# Antibody variants against an Actinomycetes DUF5133 protein

The starting design is an antibody Fv that sits against a largely helical face of a DUF5133 domain-containing protein from Actinomycetes. All structures and binding changes described here are computed predictions, not experimental observations.

Target sequence: MLVPDPKVVRQLLTRYATLRIAHAEKETPRTAQDLAEVGNALCALMGVTCVHEAIAAADEVLLAAGRRTGTAAGGERDLPLAV

Starting design: VH: QVQLVQSGAEVKKPGASVKVSCKASGYTFTRYIMNWMRQAPGQGLEWMGWIMVKYNYSTYADKFQGRVTFTLDTSISTAYMELSRLRSDDTAVYYCARQVLSGSAALDYWGQGTLVTVSS VL: DVVMTQSPLSLPVTLGQPASISCRSSQSLLMSEGKNGLHWYLQKPGQSPQLLIYLASNRFSGVPDRFSGSGSGTDFTLKISRVEAEDVGVYYCMQSPKQPPTFGQGTKLEIK

Predicted starting complex, target first:
């Protein structure tokens, strides 16, 4: 497998983001475990052992997939974080 | 009391297939990645691949791509490894091992091993 | 693939004496936050491997404090302060950051 399936990458990255928000709102053993589970899955999918590297690599895969569909304006992952 | 219990030893002829089971207990099976390794007699450890149990999604080491398949029966918390087109140099002890939830990818609990002997 | 080289491959030790095992990787195992993806396992005679040390220096649950790990980047060491009879077996290092995970060839510790 040379490149992870963008659908699986999107699914895991979305779940990770959702769980980060849930855990930040209410830290529980359940949300901590769920976050660790999806973080581990992202690392395995992207072939790295650090979740921060896995997220960055996953974002690059999704960005490349979006540009291949002809999205000229870009923006979903390139928006400034000033807000 | 995390425990991984593997199926018993098997003797196979060249060209056959083998399916090794790994039954998990003492933890939530679907939350962890399961790894498979093997160890030929008198040799070191060799990684064969892993399966993300929750997503039924596998990655195989290049050496085994096309000959190995990982499957699951989550209703009985069991992982399977099937190796096809066996040859004599596939004789080894096969292990399942659970991957920690941290990004370290350490393998914290191992099955007891399954000896697969391939001989004419 | 990352090559893991252990030394010595055979380590005879007198009971109660210290032991030291070296593991060197062909690439740096340093990850973000300063952690190293290097783990140590012991395979006792007739048994499956068991985790001893993870992330170079952290003892796994239930591992006696006479075991310690150190090192960074490409050079790592497992130390046993006082070898006991139950420590006999083959010690393996494993790297995780550079998929596929790879193991050292093993160090056989024996009581002489």
């Amino acid at each position: 497998m040379l490149v992870p399936d963008p659908k699986v990458v999107r699914q895991l990255l979305t779940r990770y983001a959702t769980l980060r928000i849930a855990h930040a709102e209410k830290e529980t053993p359940r949300t901590a475990q769920d976050l660790a589970e999806v973080g581990n899955a992202l690392c395995a999918l992207m072939g790295v052992t650090c979740v921060h590297e896995a997220i960055a690599a996953a974002d690059e895969v999704l960005l490349a997939a979006g540009r291949r569909t002809g999205t000229a304006a870009g923006g979903e992952r390139d928006l400034p974080l000033a807000v | 009391q995390v425990q991984l219990v593997q199926s018993g030893a098997e003797v196979k002829k060249p060209g056959a297939s083998v399916k090794v089971s790994c039954k998990a207990s003492g933890y939530t099976f679907t939350r962890y990645i399961m790894n498979w390794m093997r160890q030929a007699p008198g040799q070191g450890l060799e990684w064969m691949g892993w399966i993300m149990v929750k997503y039924n999604y596998s990655t195989y080491a290049d050496k085994f791509q096309g000959r190995v398949t990982f499957t699951l029966d989550t209703s009985i918390s069991t992982a399977y490894m099937e190796l096809s087109r066996l040859r004599s140099d596939d004789t080894a002890v096969y292990y399942c091992a659970r991957q920690v939830l941290s990004g370290s990818a350490a393998l914290d609990y191992w099955g007891q091993g399954t000896l697969v002997t391939v001989s004419s | 693939d990352v090559v893991m080289t252990q030394s010595p491959l055979s380590l005879p030790v007198t009971l109660g004496q210290p032991a030291s095992i070296s593991c060197r990787s062909s690439q740096s195992l340093l990850m973000s936050e300063g952690k190293n993806g290097l783990h140590w396992y012991l395979q006792k005679p007739g048994q499956s491997p068991q985790l001893l040390i993870y992330l170079a220096s952290n003892r796994f649950s239930g591992v006696p404090d006479r075991f310690s790990g150190s090192g960074s980047g490409t050079d790592f060491t497992l130390k046993i302060s006082r070898v006991e009879a139950e420590d006999v077996g083959v010690y393996y290092c494993m790297q995780s950051p550079k998929q596929p995970p790879t193991f050292g060839q093993g160090t056989k510790l024996e009581i002489k």

Binder residues are marked HC (heavy chain) or LC (light chain), and numbering runs sequentially along each chain. CDR-H1 lies against target Gln33, Asp34, Glu37 and Asn40, and CDR-H3 also meets the last two. CDR-H2 spans target Leu12, Arg15, Glu37, Ala41, Ala44 and Leu45, while LC Gln99 rests on target Gly47.

Each candidate is made from, and compared with, the incumbent, meaning the best design so far.

## Phenylalanine in place of HC Ser102

Problem: HC Ser102, in CDR-H3, only grazes target Asn40. Is phenylalanine an upgrade for binding?

Solution: No, it is a predicted downgrade. No reliable bound structure emerges, so crowding by the large ring is only a possible explanation.

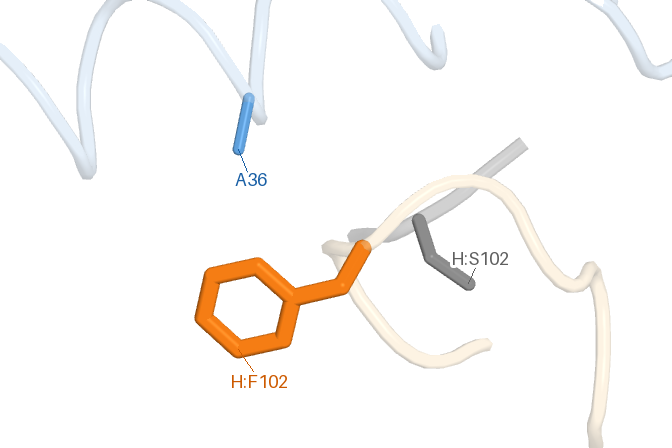
Phenylalanine (new, orange) replaces HC Ser102 (old, gray) near Ala36 (target, blue). Only one of the repeated predictions is pictured each time, with dashes for its possible hydrogen bonds; the discussion ignores those that don't recur across predictions.

## Glutamate in place of HC Lys54

Problem: HC Lys54, in CDR-H2, forms a salt bridge with target Glu37 but lies near the positive target Arg15. Does glutamate strengthen or weaken the complex?

Solution: It weakens the modelled complex. Its placement is uncertain, but repulsion from Glu37 plausibly outweighs any attraction to Arg15.

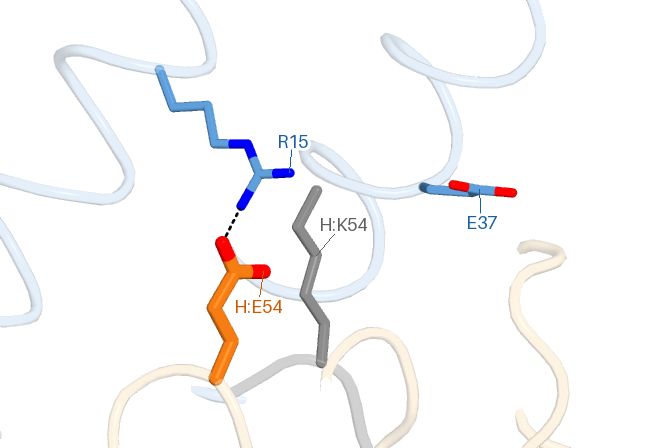
Glutamate replaces HC Lys54 near target Arg15 and Glu37.

## Arginine in place of HC Lys54

Problem: Assume arginine replaces the same lysine beside target Arg15 and Glu37. Is binding predicted to drop?

Solution: No, it is predicted to rise, and this candidate becomes the incumbent. Arginine keeps the salt bridge and also packs against Glu37, while HC Tyr55 gains packing and a hydrogen bond with Arg15. The broad guanidinium group probably improves the fit while preserving the charge.

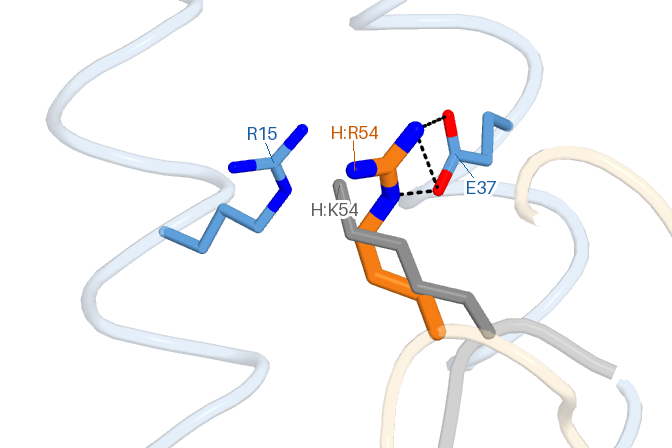
Arginine replaces HC Lys54 near target Arg15 and Glu37.

## Histidine in place of HC Arg54

Problem: HC Arg54 now pairs with target Glu37 and lies against it. Would you expect histidine to loosen the binder's hold?

Solution: Yes, the predicted hold loosens. Histidine hydrogen-bonds to target Arg15 and Glu37, but this mostly neutral side chain apparently cannot make up for the lost salt bridge.

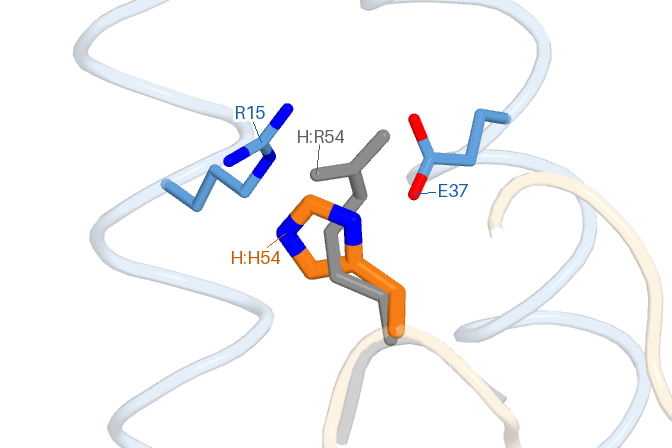
Histidine replaces HC Arg54 near target Arg15 and Glu37.

## Serine in place of HC Ile33

Problem: In the incumbent, HC Ile33 of CDR-H1 lightly brushes target Asn40 and Ala44. Does binding rise with serine?

Solution: No, predicted binding falls sharply, and the binder cannot be placed with confidence. Such light contacts do not explain the loss; isoleucine may support the neighbouring loops.

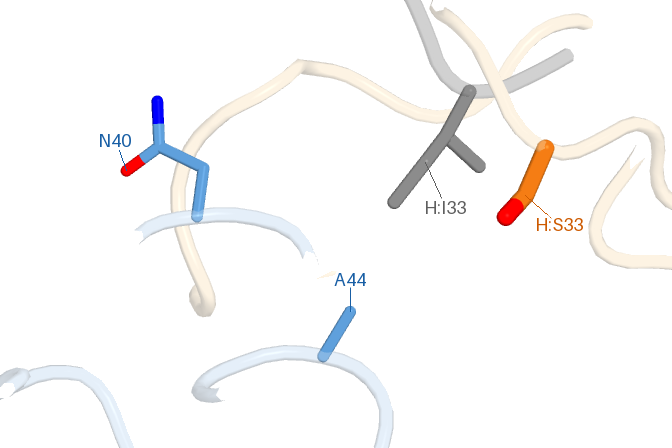
Serine replaces HC Ile33 near target Asn40 and Ala44.

## Lysine in place of HC Arg31

Problem: HC Arg31, in CDR-H1, sits near target Arg30, hydrogen-bonds to the Gln33 backbone and forms salt bridges with Asp34 and Glu37. Is lysine an upgrade?

Solution: No, it is a computed downgrade. Lysine still engages Gln33 and Asp34 but loses the Glu37 bridge. Elsewhere, HC Met52 loses its packing on target Leu45, and LC Gln99 its hydrogen bond to target Ala44, so a wider shift in fit may be responsible.

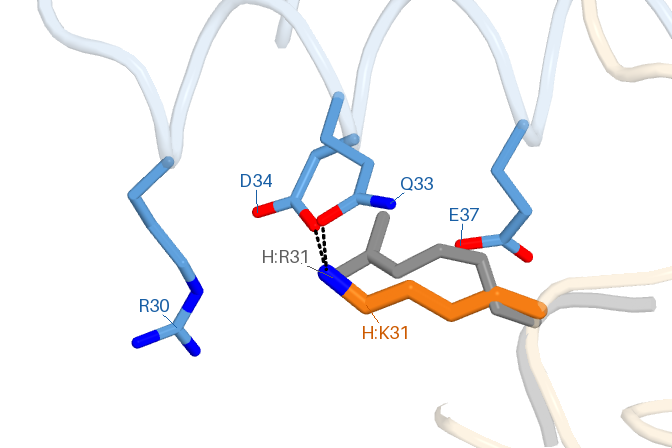
Lysine replaces HC Arg31 near target Arg30, Gln33, Asp34 and Glu37.

## Tryptophan in place of HC Arg54

Problem: HC Arg54 bridges to target Glu37, close to target Arg15. Does tryptophan strengthen or weaken the complex?

Solution: It greatly weakens the predicted complex, leaving no dependable pose. A bulky, uncharged ring probably suits these charged neighbours poorly.

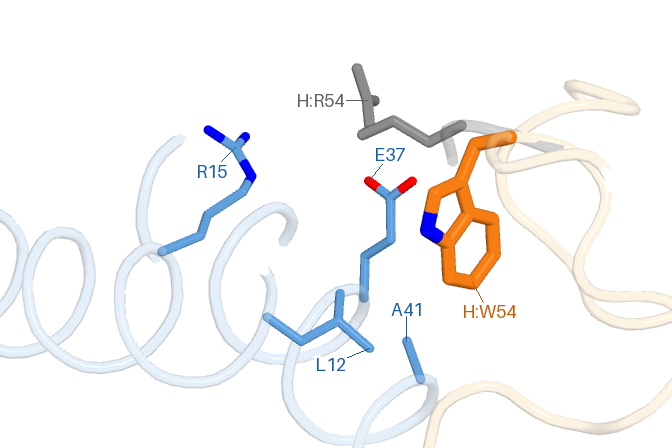
Tryptophan replaces HC Arg54 near target Leu12, Arg15, Glu37 and Ala41.

## Glutamate in place of HC Tyr55

Problem: HC Tyr55, in CDR-H2, lies against target Gln11, Leu12 and Arg15, hydrogen-bonding to the last. Assume glutamate is introduced. Is binding predicted to drop?

Solution: No, it is predicted to stay about level, and the incumbent stands. Glutamate rests against target Val8 and Leu12, which may offset the loss of the ring's contacts.

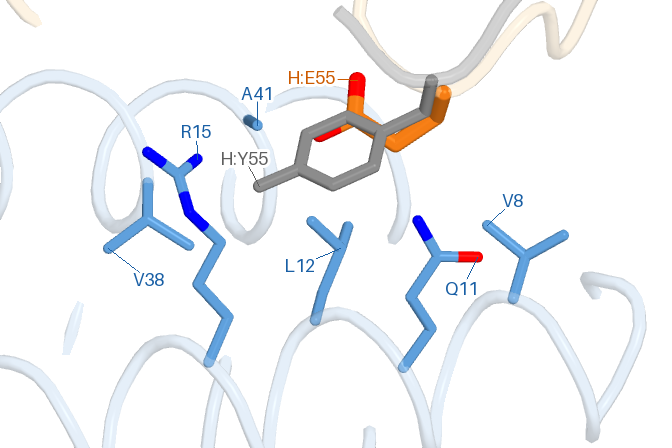
Glutamate replaces HC Tyr55 near target Val8, Gln11, Leu12 and Arg15.

## Serine in place of HC Gly103

Problem: HC Gly103, in CDR-H3, skims target Asn40 and Thr49. Would you expect serine to loosen the hold?

Solution: No, the modelled hold is essentially unchanged, and glycine stays. Serine only just reaches Asn40, so it seems to add little.

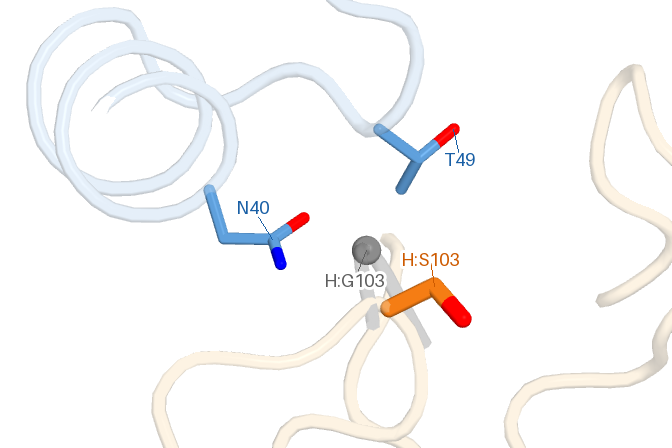
Serine replaces HC Gly103 near target Asn40 and Thr49.

## Leucine in place of HC Arg54

Problem: HC Arg54 offers target Glu37 both packing and an opposite charge. Does binding rise with leucine?

Solution: No, computed binding falls steeply, with no trustworthy bound arrangement. As with glutamate, histidine and tryptophan, the likely cost is the missing positive partner for Glu37.

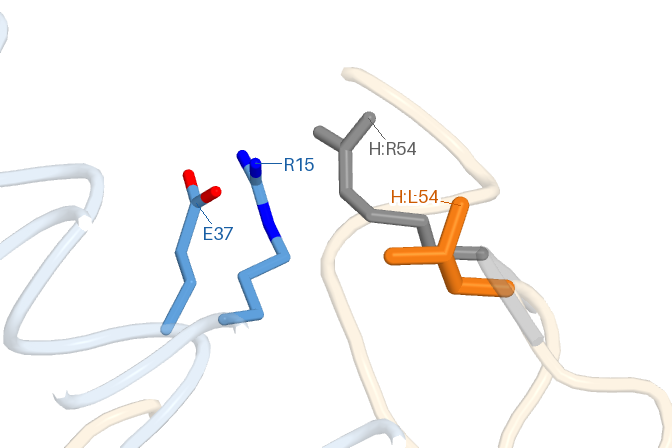
Leucine replaces HC Arg54 near target Arg15 and Glu37.

## Serine in place of HC Arg31

Problem: HC Arg31 contacts target Gln33 and pairs with target Asp34 and Glu37. Is serine an upgrade?

Solution: No, it is a predicted sideways move, so arginine stays. Serine makes only glancing contact with Gln33 and Glu37. Relief from repulsion by target Arg30 may balance the lost salt bridges, a relief that lysine would not provide.

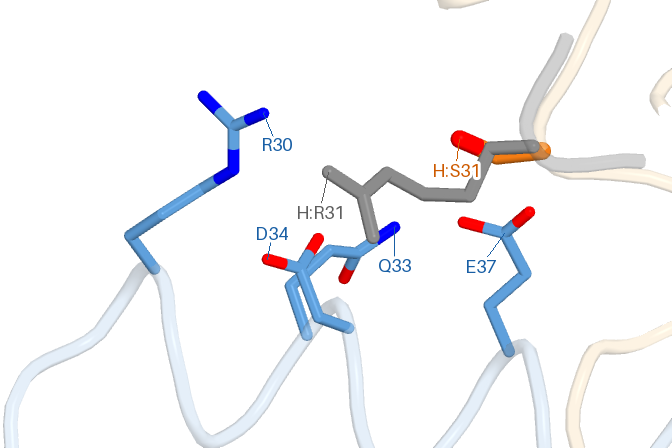
Serine replaces HC Arg31 near target Arg30, Gln33, Asp34 and Glu37.

## Methionine in place of HC Trp50

Problem: HC Trp50, in CDR-H2, rests on target Ala44. Does methionine strengthen or weaken the complex?

Solution: It is predicted to do neither, and tryptophan remains. Methionine also covers Ala44, suggesting that a slimmer hydrophobic side chain suffices.

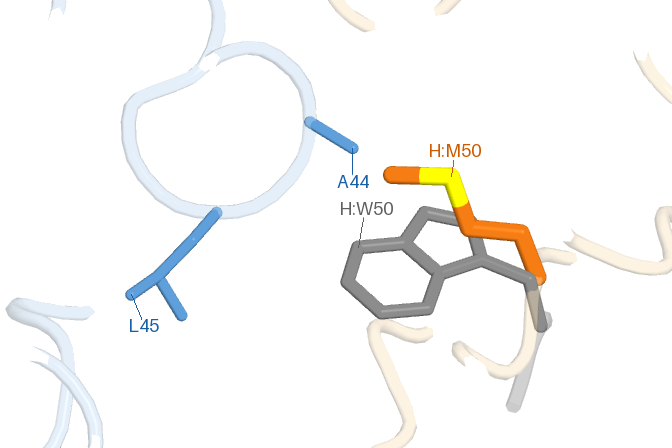
Methionine replaces HC Trp50 near target Ala44 and Leu45.

## Aspartate in place of HC Tyr57

Problem: HC Tyr57, in CDR-H2, sits against target Val8 and Leu45. Assume aspartate takes its place. Is binding predicted to drop?

Solution: Yes, it is predicted to drop a long way. The new contacts are uncertain, but aspartate probably strips away hydrophobic packing while bringing a negative charge near target Asp5.

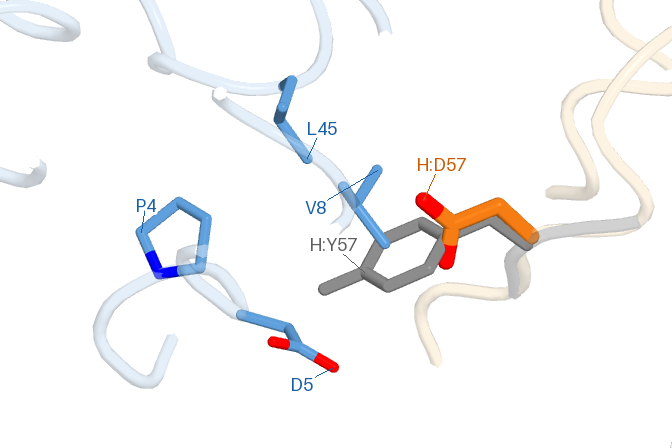
Aspartate in place of HC Tyr57 is laid onto the earlier design's pose near target Pro4, Asp5, Val8 and Leu45.

## Asparagine in place of HC Leu101

Problem: In the incumbent, HC Leu101 of CDR-H3 makes faint contact with target Ala36, Glu37 and Asn40. Would you expect asparagine to loosen the hold?

Solution: No, the predicted hold tightens, and this mutation joins HC Arg54 in the incumbent. Asparagine packs against Glu37 and Asn40 and hydrogen-bonds to Asn40. Its amide likely matches this polar stretch of helix better than leucine does.

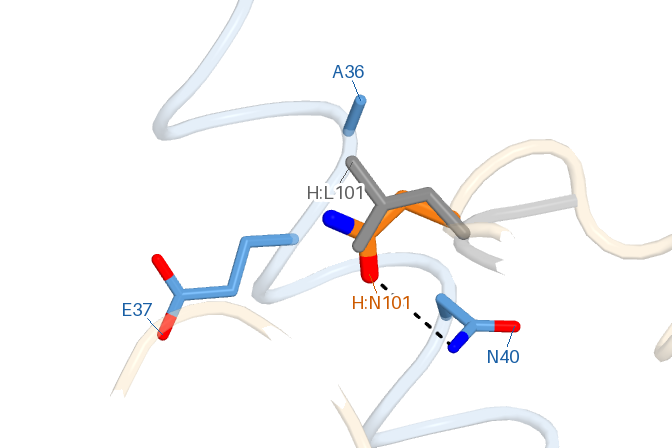
Asparagine replaces HC Leu101 near target Ala36, Glu37 and Asn40.

## Phenylalanine in place of LC Gly37

Problem: LC Gly37, in CDR-L1, has no consistent contact with the target. Does binding rise with phenylalanine?

Solution: Yes, predicted binding rises, and the mutation is carried forward. The ring meets Thr49 in a target loop, and LC Glu33 gains packing and a hydrogen bond there too. HC Tyr57 reaches target Asp5, although HC Asn101 loses its packing against target Asn40. The gain probably comes from drawing CDR-L1 further into the interface.

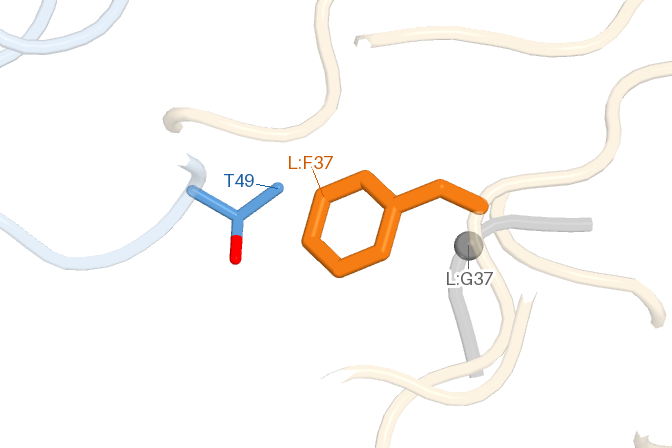
Phenylalanine replaces LC Gly37 near target Thr49.

## Phenylalanine in place of LC Pro97

Problem: LC Pro97, in CDR-L3, grazes target Gly47 and Thr49. Is phenylalanine an upgrade?

Solution: No, it is a modelled downgrade. The ring scarcely meets Thr49, and hydrogen bonds to target Arg15, Thr49 and Glu53 disappear elsewhere. Proline may maintain a loop shape that supports those contacts.

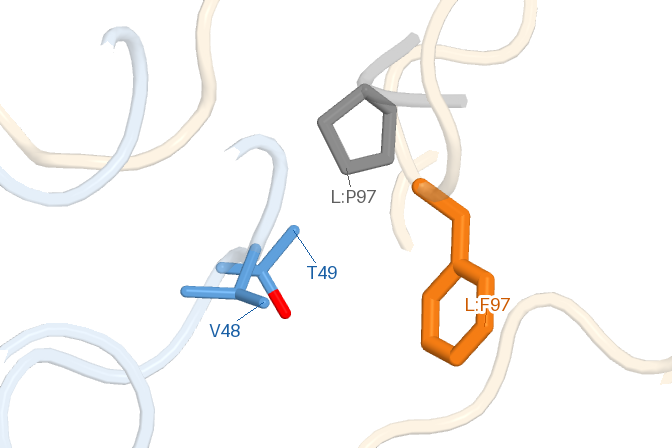
Phenylalanine replaces LC Pro97 near target Val48 and Thr49.

## Serine in place of HC Arg31, alongside HC Asn101 and LC Phe37

Problem: In the current incumbent, HC Arg31 hydrogen-bonds to target Gln33 and still bridges to target Asp34 and Glu37. Does serine strengthen or weaken this complex?

Solution: The prediction is that it does neither, so arginine is retained. Serine merely brushes Glu37, and LC Glu33 lets go of target Thr49. Removing the like charge near target Arg30 may again compensate.

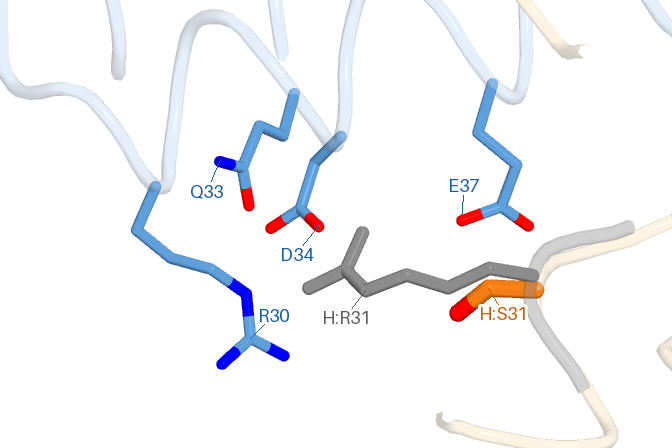
Serine replaces HC Arg31 near target Arg30, Gln33, Asp34 and Glu37.

## The resulting design and what the predictions favor

The best design combines arginine in place of HC Lys54, asparagine in place of HC Leu101 and phenylalanine in place of LC Gly37. It ranks far above the start in predicted binding, with moderate confidence in its modelled interface.

Final design: VH: QVQLVQSGAEVKKPGASVKVSCKASGYTFTRYIMNWMRQAPGQGLEWMGWIMVRYNYSTYADKFQGRVTFTLDTSISTAYMELSRLRSDDTAVYYCARQVNSGSAALDYWGQGTLVTVSS VL: DVVMTQSPLSLPVTLGQPASISCRSSQSLLMSEGKNFLHWYLQKPGQSPQLLIYLASNRFSGVPDRFSGSGSGTDFTLKISRVEAEDVGVYYCMQSPKQPPTFGQGTKLEIK

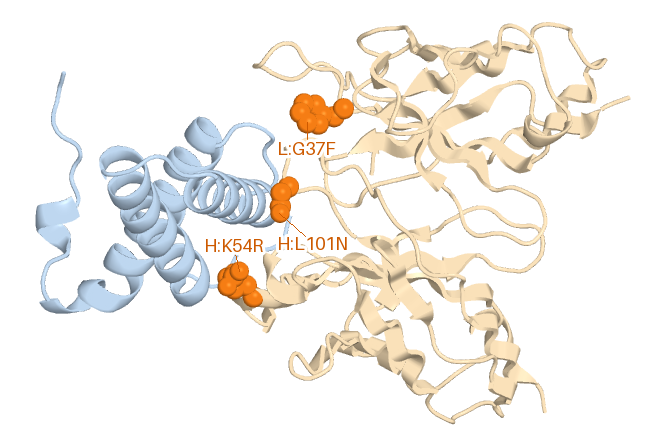
The final complex shows the target in pale blue, the binder in pale orange and side chains that differ from the start as orange spheres.

On the target's polar helical surface, the predictions favor a positive side chain at HC 54, preferably arginine, for target Glu37, and a hydrogen-bonding amide at HC 101 for target Asn40. They favor aromatic packing from HC Tyr57 over target Val8 and Leu45, and from LC Phe37 against target Thr49. HC Ile33, HC Ser102 and LC Pro97 each outrank the one replacement tried, despite their light contacts.

Other positions offer some latitude: methionine at HC 50, glutamate at HC 55 and serine at HC 31 or HC 103 each leave predicted binding about level. The predictions argue against lysine at HC 31 and phenylalanine at HC 102 or LC 97. They argue most strongly against hydrophobic replacements at HC 54, aspartate at HC 57 and shrinking HC Ile33 to serine.